Student: The target is a DUF3347 domain-containing protein from Algoriphagus, possibly just one domain of it: MKNLKTPFAVSLLITLSIACSGKSGENHSQMNDSDTHEMHEAEPAEKIAPTISTVAFKEESMTQIFSAYLALKDALVQTDGEKVSAEAKKLETLLTEAKYNSIREDAKKIAESTDPKVQRQSFISLSDQMITLAKNSELVAGNLFLQHCPMANGNKGANWIILSEEINNPYFGDKMLKCGSVTEEIQGIAKQ

The starting design is a 64-residue minibinder: QPPPPYPDDPFGNVAYNPDDPEAFLLFQEWFQQQYRQGAFRDNPRAYRRYLRMQRRTYRRLYLR

Here is the predicted structure of the unmutated complex.
């Protein structure tokens, strides 16, 4: 355990105390490349992310539940608290069986708020339970990618799962959109 | 427009929006935690490079 008593907060602006001796000799001179890929208007290429329907579980109810989870996650990426609440309500209504009671409670808590900070707190547990559900369900077609951001949940880390390797962080949205990495891939049985 | 290049991160999986002051502060806290845990023990030059990048970001966000 590191010593927390020497608090970062006590160190006066650490950036001022570091005399930057500015020595470089690197090779990296294209950062300010003026014509970096400023591709004209964005074609909706990223909308091609395969349709959600390319994932199928053996049980149709699980496919519907997972689809609603993905919509909830996407709303969190957008930091749209009203849409998050609406999508969480849809997910809550799909979680009808008693085995889903714990995850339904998290969905209910998310639905009852429009504050993304509050909603993201309950999403931590909801997302972990969804990952467990997906792993314990028979994925017939498609691939899932488990993703992790180490800074989420007060630097304890948090997870989510989606259909692609692209990182779009639901815990921070635009503040840290690309924070995370794929930690596991789950392949459907049909592609073995 | 993608955000500016992220710091070269020996952990390989952390990225923040350097134009967002709250994101910058969250990254600073996380970075200090990594330092206290020994992440730069064998690479003090990488540590200093990250500090220079953070100082540059601080000046851009708060100073002129």
């Amino acid at each position: 355990m590191k010593n927390l008593k020497t608090p970062f907060a006590v160190s006066l602006l650490i950036t001022l105390s570091i005399a930057c001796s500015g020595k470089s000799g690197e090779n990296h001179s294209q950062m300010n490349d003026s014509d970096t890929h400023e591709m004209h208007e964005a074609e909706p290429a990223e909308k091609i992310a395969p349709t959600i329907s390319t994932v199928a579980f053996k049980e149709e109810s699980m496919t519907q539940i997972f689809s609603a989870y993905l919509a909830l996650k996407d709303a969190l990426v957008q930091t749209d608290g009203e849409k998050v609440s609406a999508e969480a309500k849809k997910l809550e209504t799909l979680l009808t069986e008693a085995k889903y009671n714990s995850i339904r409670e998290d969905a209910k808590k998310i639905a009852e708020s429009t504050d993304p900070k509050v909603q993201r707190q309950s999403f931590i547990s909801l997302s972990d339970q969804m990952i467990t559900l997906a792993k314990n369900s028979e994925l017939v077609a498609g691939n899932l990618f488990l993703q992790h951001c180490p800074m989420a949940n007060g630097n304890k880390g948090a997870n989510w799962i989606i259909l692609s390797e692209e990182i779009n962080n639901p815990y921070f949205g635009d503040k840290m959109l690309k924070c995370g990495s794929v930690t596991e891939e789950i392949q459907g049985i049909a592609k073995q | 427009q993608p955000p500016p290049p992220y710091p070269d991160d020996p952990f390989g999986n952390v990225a923040y929006n350097p134009d967002d002051p709250e994101a910058f502060l969250l990254f600073q806290e996380w970075f200090q935690q990594q330092y206290r845990q020994g992440a730069f023990r064998d690479n003090p030059r990488a540590y200093r490079r990250y500090l220079r990048m953070q100082r540059r970001t601080y000046r851009r966000l708060y100073l002129r």

How does it sit?

Tutor: Binder loop residues 13 to 17 run along target loop residues K175 to G180, with backbone hydrogen bonds at both ends. Binder V14 rests against target P150 and M151, while D20 and E22 form salt bridges with target K175. From the binder's first helix, L26 meets target M176, and W30 meets target M151 and N155. All these structures are modeled, so every effect on binding is a prediction rather than a measurement.

Student: Each trial is compared with the best design so far, the reference. Does P to R at position 4 retain, exceed or fall short of its binding?

Tutor: It is predicted to retain it. The binder adopts a different pose, but neither residue at this loop position touches the target steadily. The starting design remains the reference.

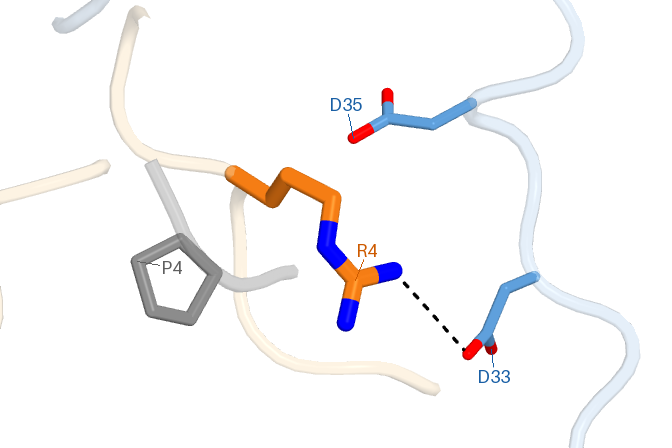
P to R at position 4 near target D33 and D35, with the old binder overlaid on the new pose, the old side chain gray, the new orange and target residues blue. Throughout, dashed lines are the polar contacts of just the one model drawn; the description keeps to bonds found in a majority of the models.

Student: Following A to W at position 15, how does the binder compare?

Tutor: It is predicted to bind better and becomes the reference. In the binder's loop, alanine reaches only target K178, whereas tryptophan spreads across M176, L177, K178 and C179. Its broad ring probably buries more of that stretch. The pose shifts, adding hydrogen bonds from binder N13 and N17 to the backbone of target K178 and D174. Binder Y58 also meets target F8, though E22 stops packing against target K175.

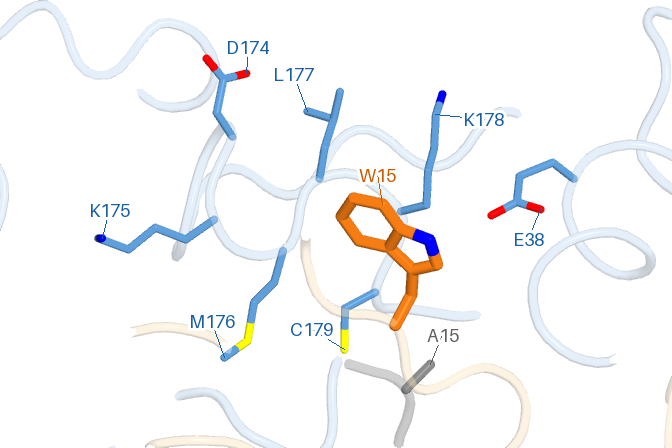
A to W at position 15, with target E38 and D174 through C179.

Student: Suppose I say L to E at position 26 would impair recognition of the target. True?

Tutor: True, the predicted loss is large. Leucine in the first helix lies against target M176, and with glutamate no reliable pose emerges. A charged group is probably a poor partner for that oily methionine.

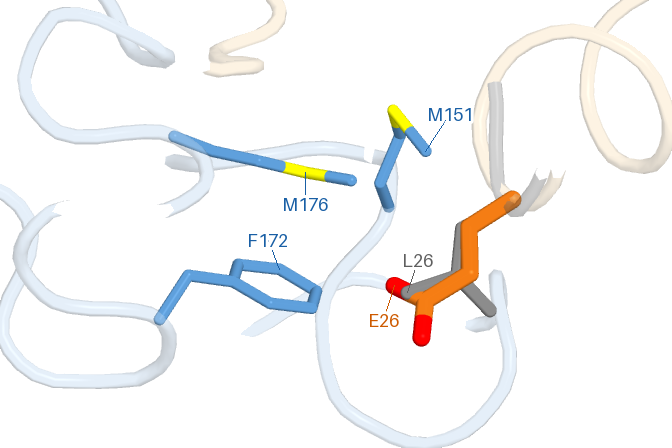
L to E at position 26, overlaid on the earlier pose, with target M151, F172 and M176.

Student: Do P to N at position 3 and P to R at position 4 together keep, exceed or fall short of the reference's binding?

Tutor: They are predicted to exceed it, and both carry forward. Neither loop proline has a steady contact, but in the shifted pose binder N3 rests on target I167 and R4 grazes target S181. Binder Y58 leaves target F8. The arginine alone made little difference in an earlier background, but neither mutation is isolated in this one, so the credit belongs to the pair.

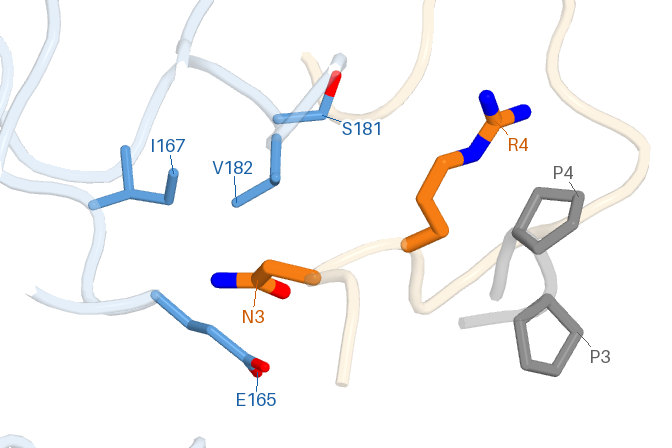
P to N at position 3 and P to R at position 4, with the old binder overlaid on the new pose and target E165, I167, S181 and V182.

Student: How does the binder fare after W to A at position 15?

Tutor: Its predicted binding is far worse. Coverage of target M176 through C179 shrinks to K178 alone. As the pose shifts, binder N13 loses its hydrogen bond to that residue's backbone and replaces binder F11 against target P150. This supports the value of the large ring, which stays.

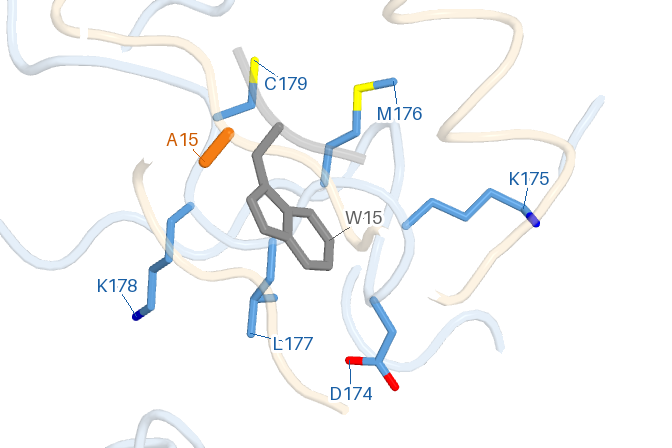
W to A at position 15, with target D174 through C179.

Student: True or false: Y to E at position 6 with N to F at position 17 would impair recognition?

Tutor: True, a severe loss is expected, and no dependable pose is found. Binder Y6 has no steady contact, while N17 packs against target K175 and hydrogen-bonds to the backbone of D174 and K175. Disturbing N17 is a plausible cause, but this pair cannot establish it.

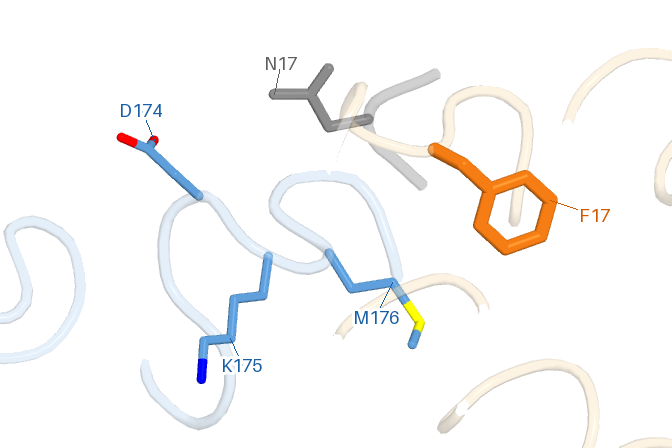
N to F at position 17, with target D174, K175 and M176.

Student: Does N to W at position 17, alone, match, exceed or fall short of the reference?

Tutor: It falls far short in predicted binding, with no trustworthy pose. So a bulky ring at this loop position is enough to do harm. Compact, polar asparagine probably lets the two backbones approach in a way tryptophan obstructs.

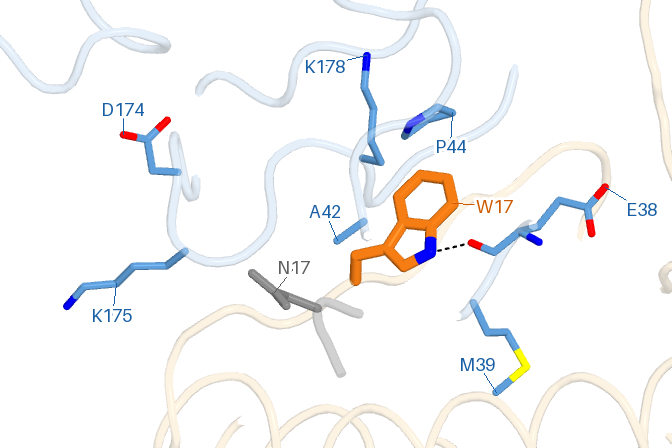
N to W at position 17, with target residues including D174, K175 and K178.

Student: Following L to Q at position 26, how does binding compare?

Tutor: It is predicted to be much worse, and the binder finds no convincing placement. Glutamine is uncharged, so charge alone cannot explain the earlier glutamate result. Both are polar, which suggests target M176 needs a hydrophobic neighbor here.

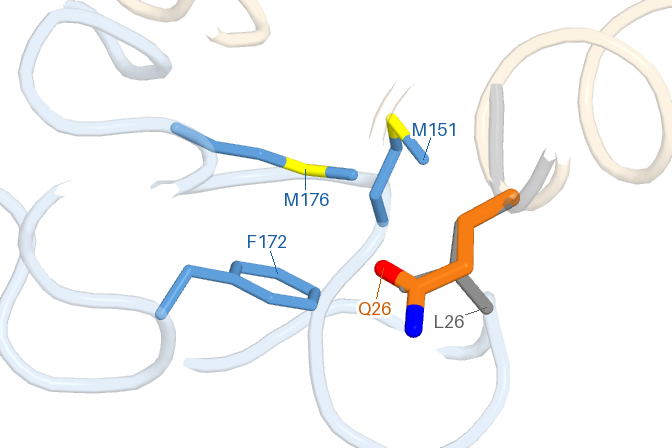
L to Q at position 26, overlaid on the earlier pose, with target M151, F172 and M176.

Student: Would F to W at position 11 with R to P at position 52 impair recognition?

Tutor: No, predicted recognition stays about steady, and neither mutation is kept. Either ring at loop position 11 lies against target P150. In the second helix, R52 only brushes target N32 and D33, and proline makes no lasting contact. The pose shifts, bringing binder L26 against target F172 and easing binder F27 off target M151.

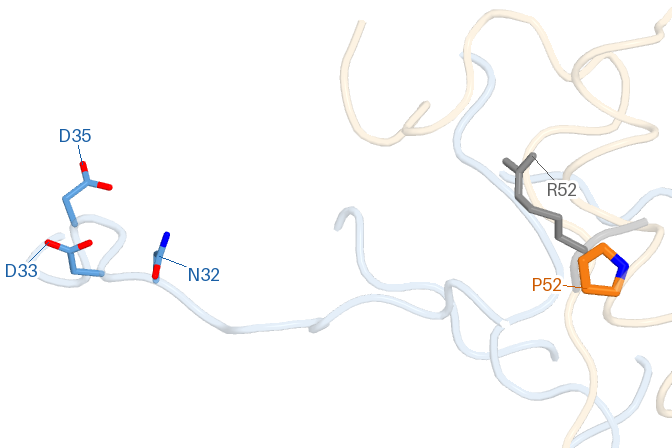
R to P at position 52, with target N32, D33 and D35.

Student: Does V to W at position 14 retain, exceed or fall short of the reference's binding?

Tutor: It is expected to fall far short. This loop valine nestles against target P150, M151 and C179, and tryptophan yields no reliable pose. The space is probably too tight for so large a ring.

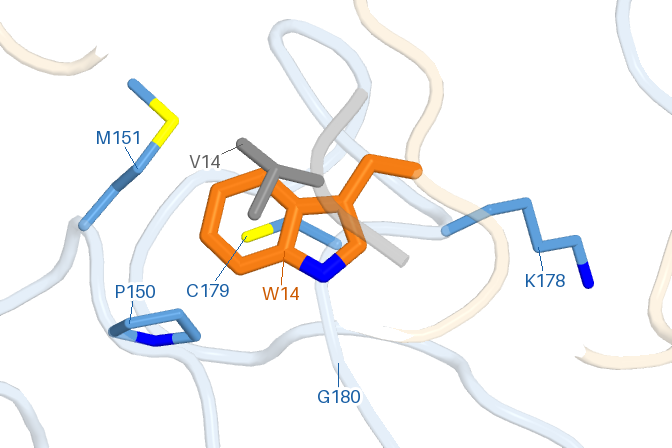
V to W at position 14, with target P150, M151 and K178 through G180.

Student: And how does V to I at position 14 compare?

Tutor: It is predicted to bind better and becomes the reference. Isoleucine keeps target P150 and M151 but gives up C179. In the shifted pose, binder N17 loses its hydrogen bond to target D174, and binder F27 loosens from target M151. Those contacts don't explain the gain, though a slightly larger branched side chain may fill the space more snugly.

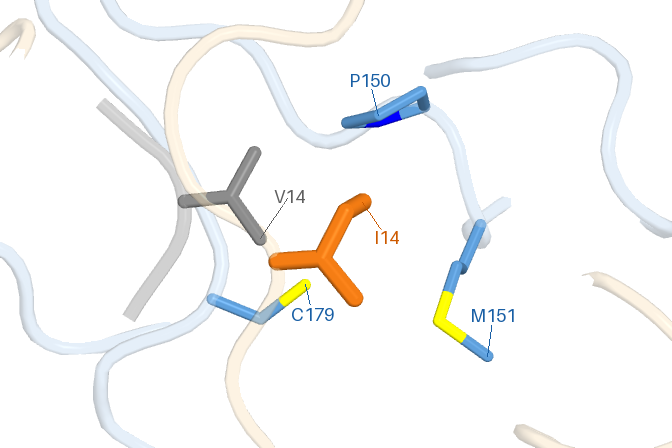
V to I at position 14, with target P150, M151 and C179.

Student: With I14 in place, W to A at position 15 would impair recognition. True?

Tutor: True, and the predicted loss is again large. The pose shifts, and alanine keeps target K178 while losing M176, L177 and C179. Isoleucine next door apparently cannot make up for the ring.

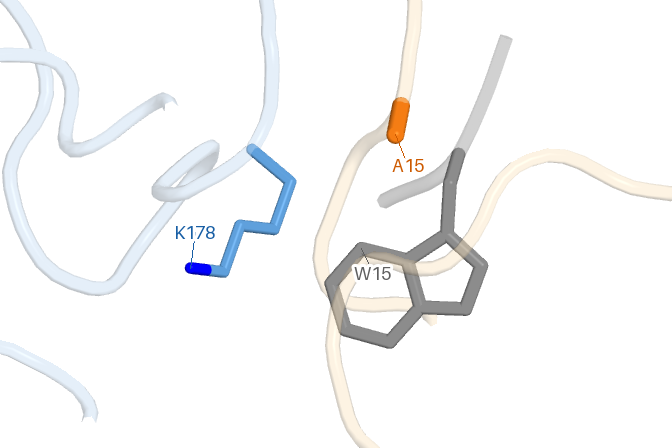
W to A at position 15, with the old binder overlaid on the new pose and target K178.

Student: Do P to L at position 2 and N to Y at position 17 together hold, exceed or fall short of the reference's binding?

Tutor: They fall far short in the prediction, leaving no credible pose. Binder P2 merely skims target E165, whereas N17 sits against target K175, backbone bonded to backbone. The result fits the trouble with rings at position 17, although the leucine may contribute.

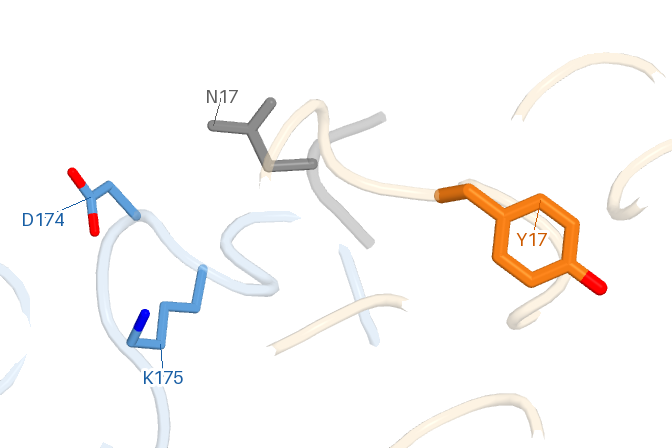
N to Y at position 17, overlaid on the earlier pose, with target D174 and K175.

Student: Following Q to M at position 28, how does the binder compare?

Tutor: It is predicted to bind far worse. Glutamine in the first helix only grazes target V10, and methionine has no steady contact. The pose shifts, and binder N17 even regains its hydrogen bond to target D174. The contacts don't account for a loss this large.

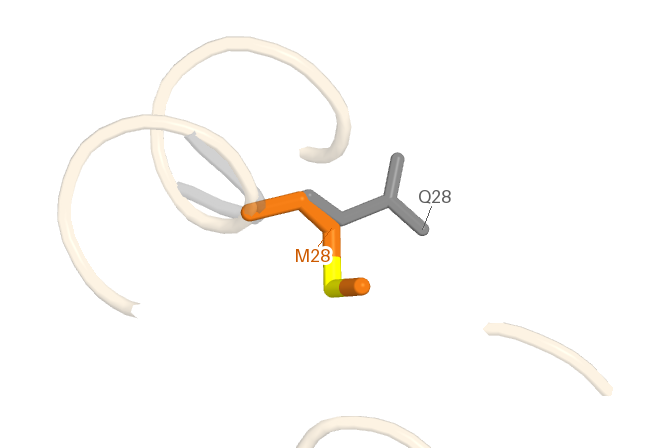
Q to M at position 28, with the old binder overlaid on the new pose and no target residue close enough to draw.

Student: Is it true that N to D at position 17 would impair recognition?

Tutor: Yes, predicted recognition worsens, though less than with tryptophan. Despite a shifted pose, aspartate keeps both the packing and the backbone hydrogen bond with target K175. Its similar size probably preserves the fit, while its negative charge may be unwelcome near target D174.

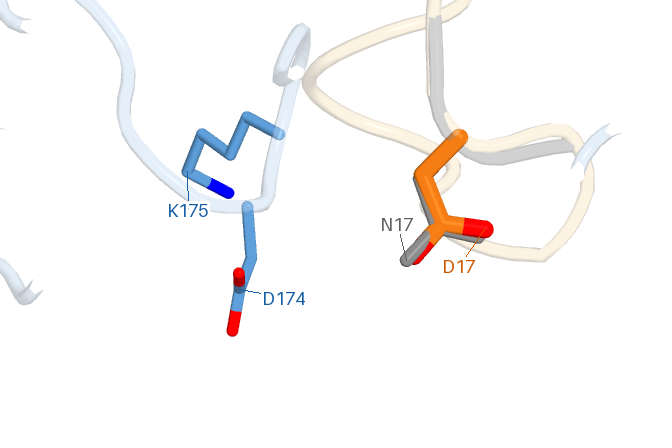
N to D at position 17, with the old binder overlaid on the new pose and target D174 and K175.

Student: Does F to D at position 27 retain, exceed or fall short of the reference's binding?

Tutor: It is predicted to fall far short, with no reliable pose. This phenylalanine in the first helix only lightly touches target M151 and M176. Aspartate may put charge into a hydrophobic patch, or unsettle the binder's own fold.

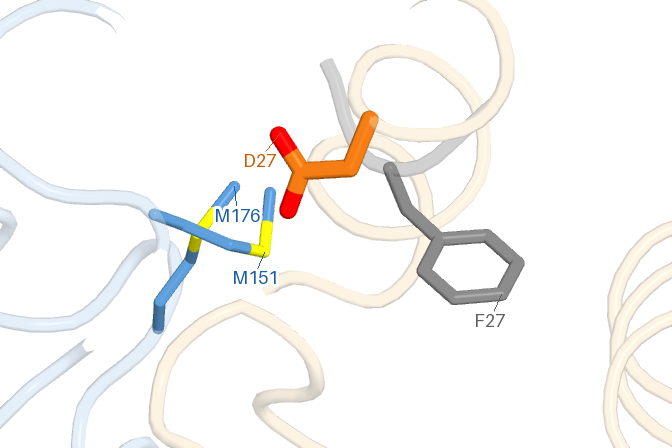
F to D at position 27, overlaid on the earlier pose, with target M151 and M176.

Student: Which design is best overall?

Tutor: The one with P to N at position 3, P to R at position 4, V to I at position 14 and A to W at position 15. It has a confidently modeled interface and is predicted to bind far better than the start: QPNRPYPDDPFGNIWYNPDDPEAFLLFQEWFQQQYRQGAFRDNPRAYRRYLRMQRRTYRRLYLR

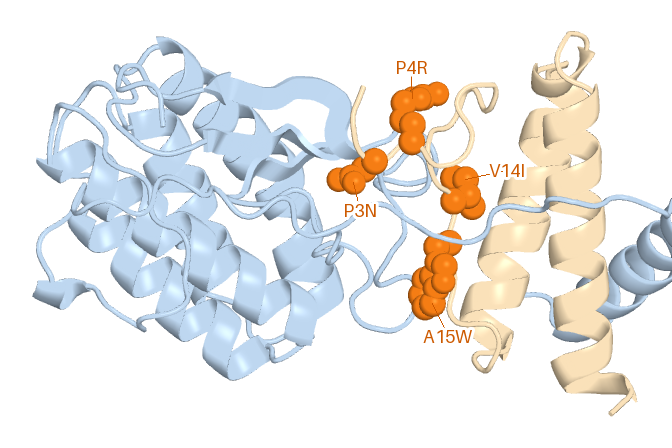
The final complex, with the target pale blue, the binder pale orange and side chains that differ from the start as orange spheres.

Student: What does this target want from a binder?

Tutor: The predictions favor a loop that hydrogen-bonds to the backbone of target K175, K178 and G180. That loop does best with a modest branched hydrophobe, I14, against target P150 and M151, a broad ring, W15, across target M176 through C179, and a compact, neutral N17 beside target K175. From the first helix, hydrophobic L26 and F27 are favored near the target's methionines.

Binder N3 and R4 are favored as a pair, with N3 finally reaching target E165 and V182. The salt bridges from binder D20 and E22 to target K175 persist, as do the contacts of W30 and Q33 with target N155, but no trial mutates those positions.

The predictions argue against tryptophan at binder position 14, alanine at 15, bulky rings or negative charge at 17, polar residues at 26, aspartate at 27 and, for unclear reasons, methionine at 28.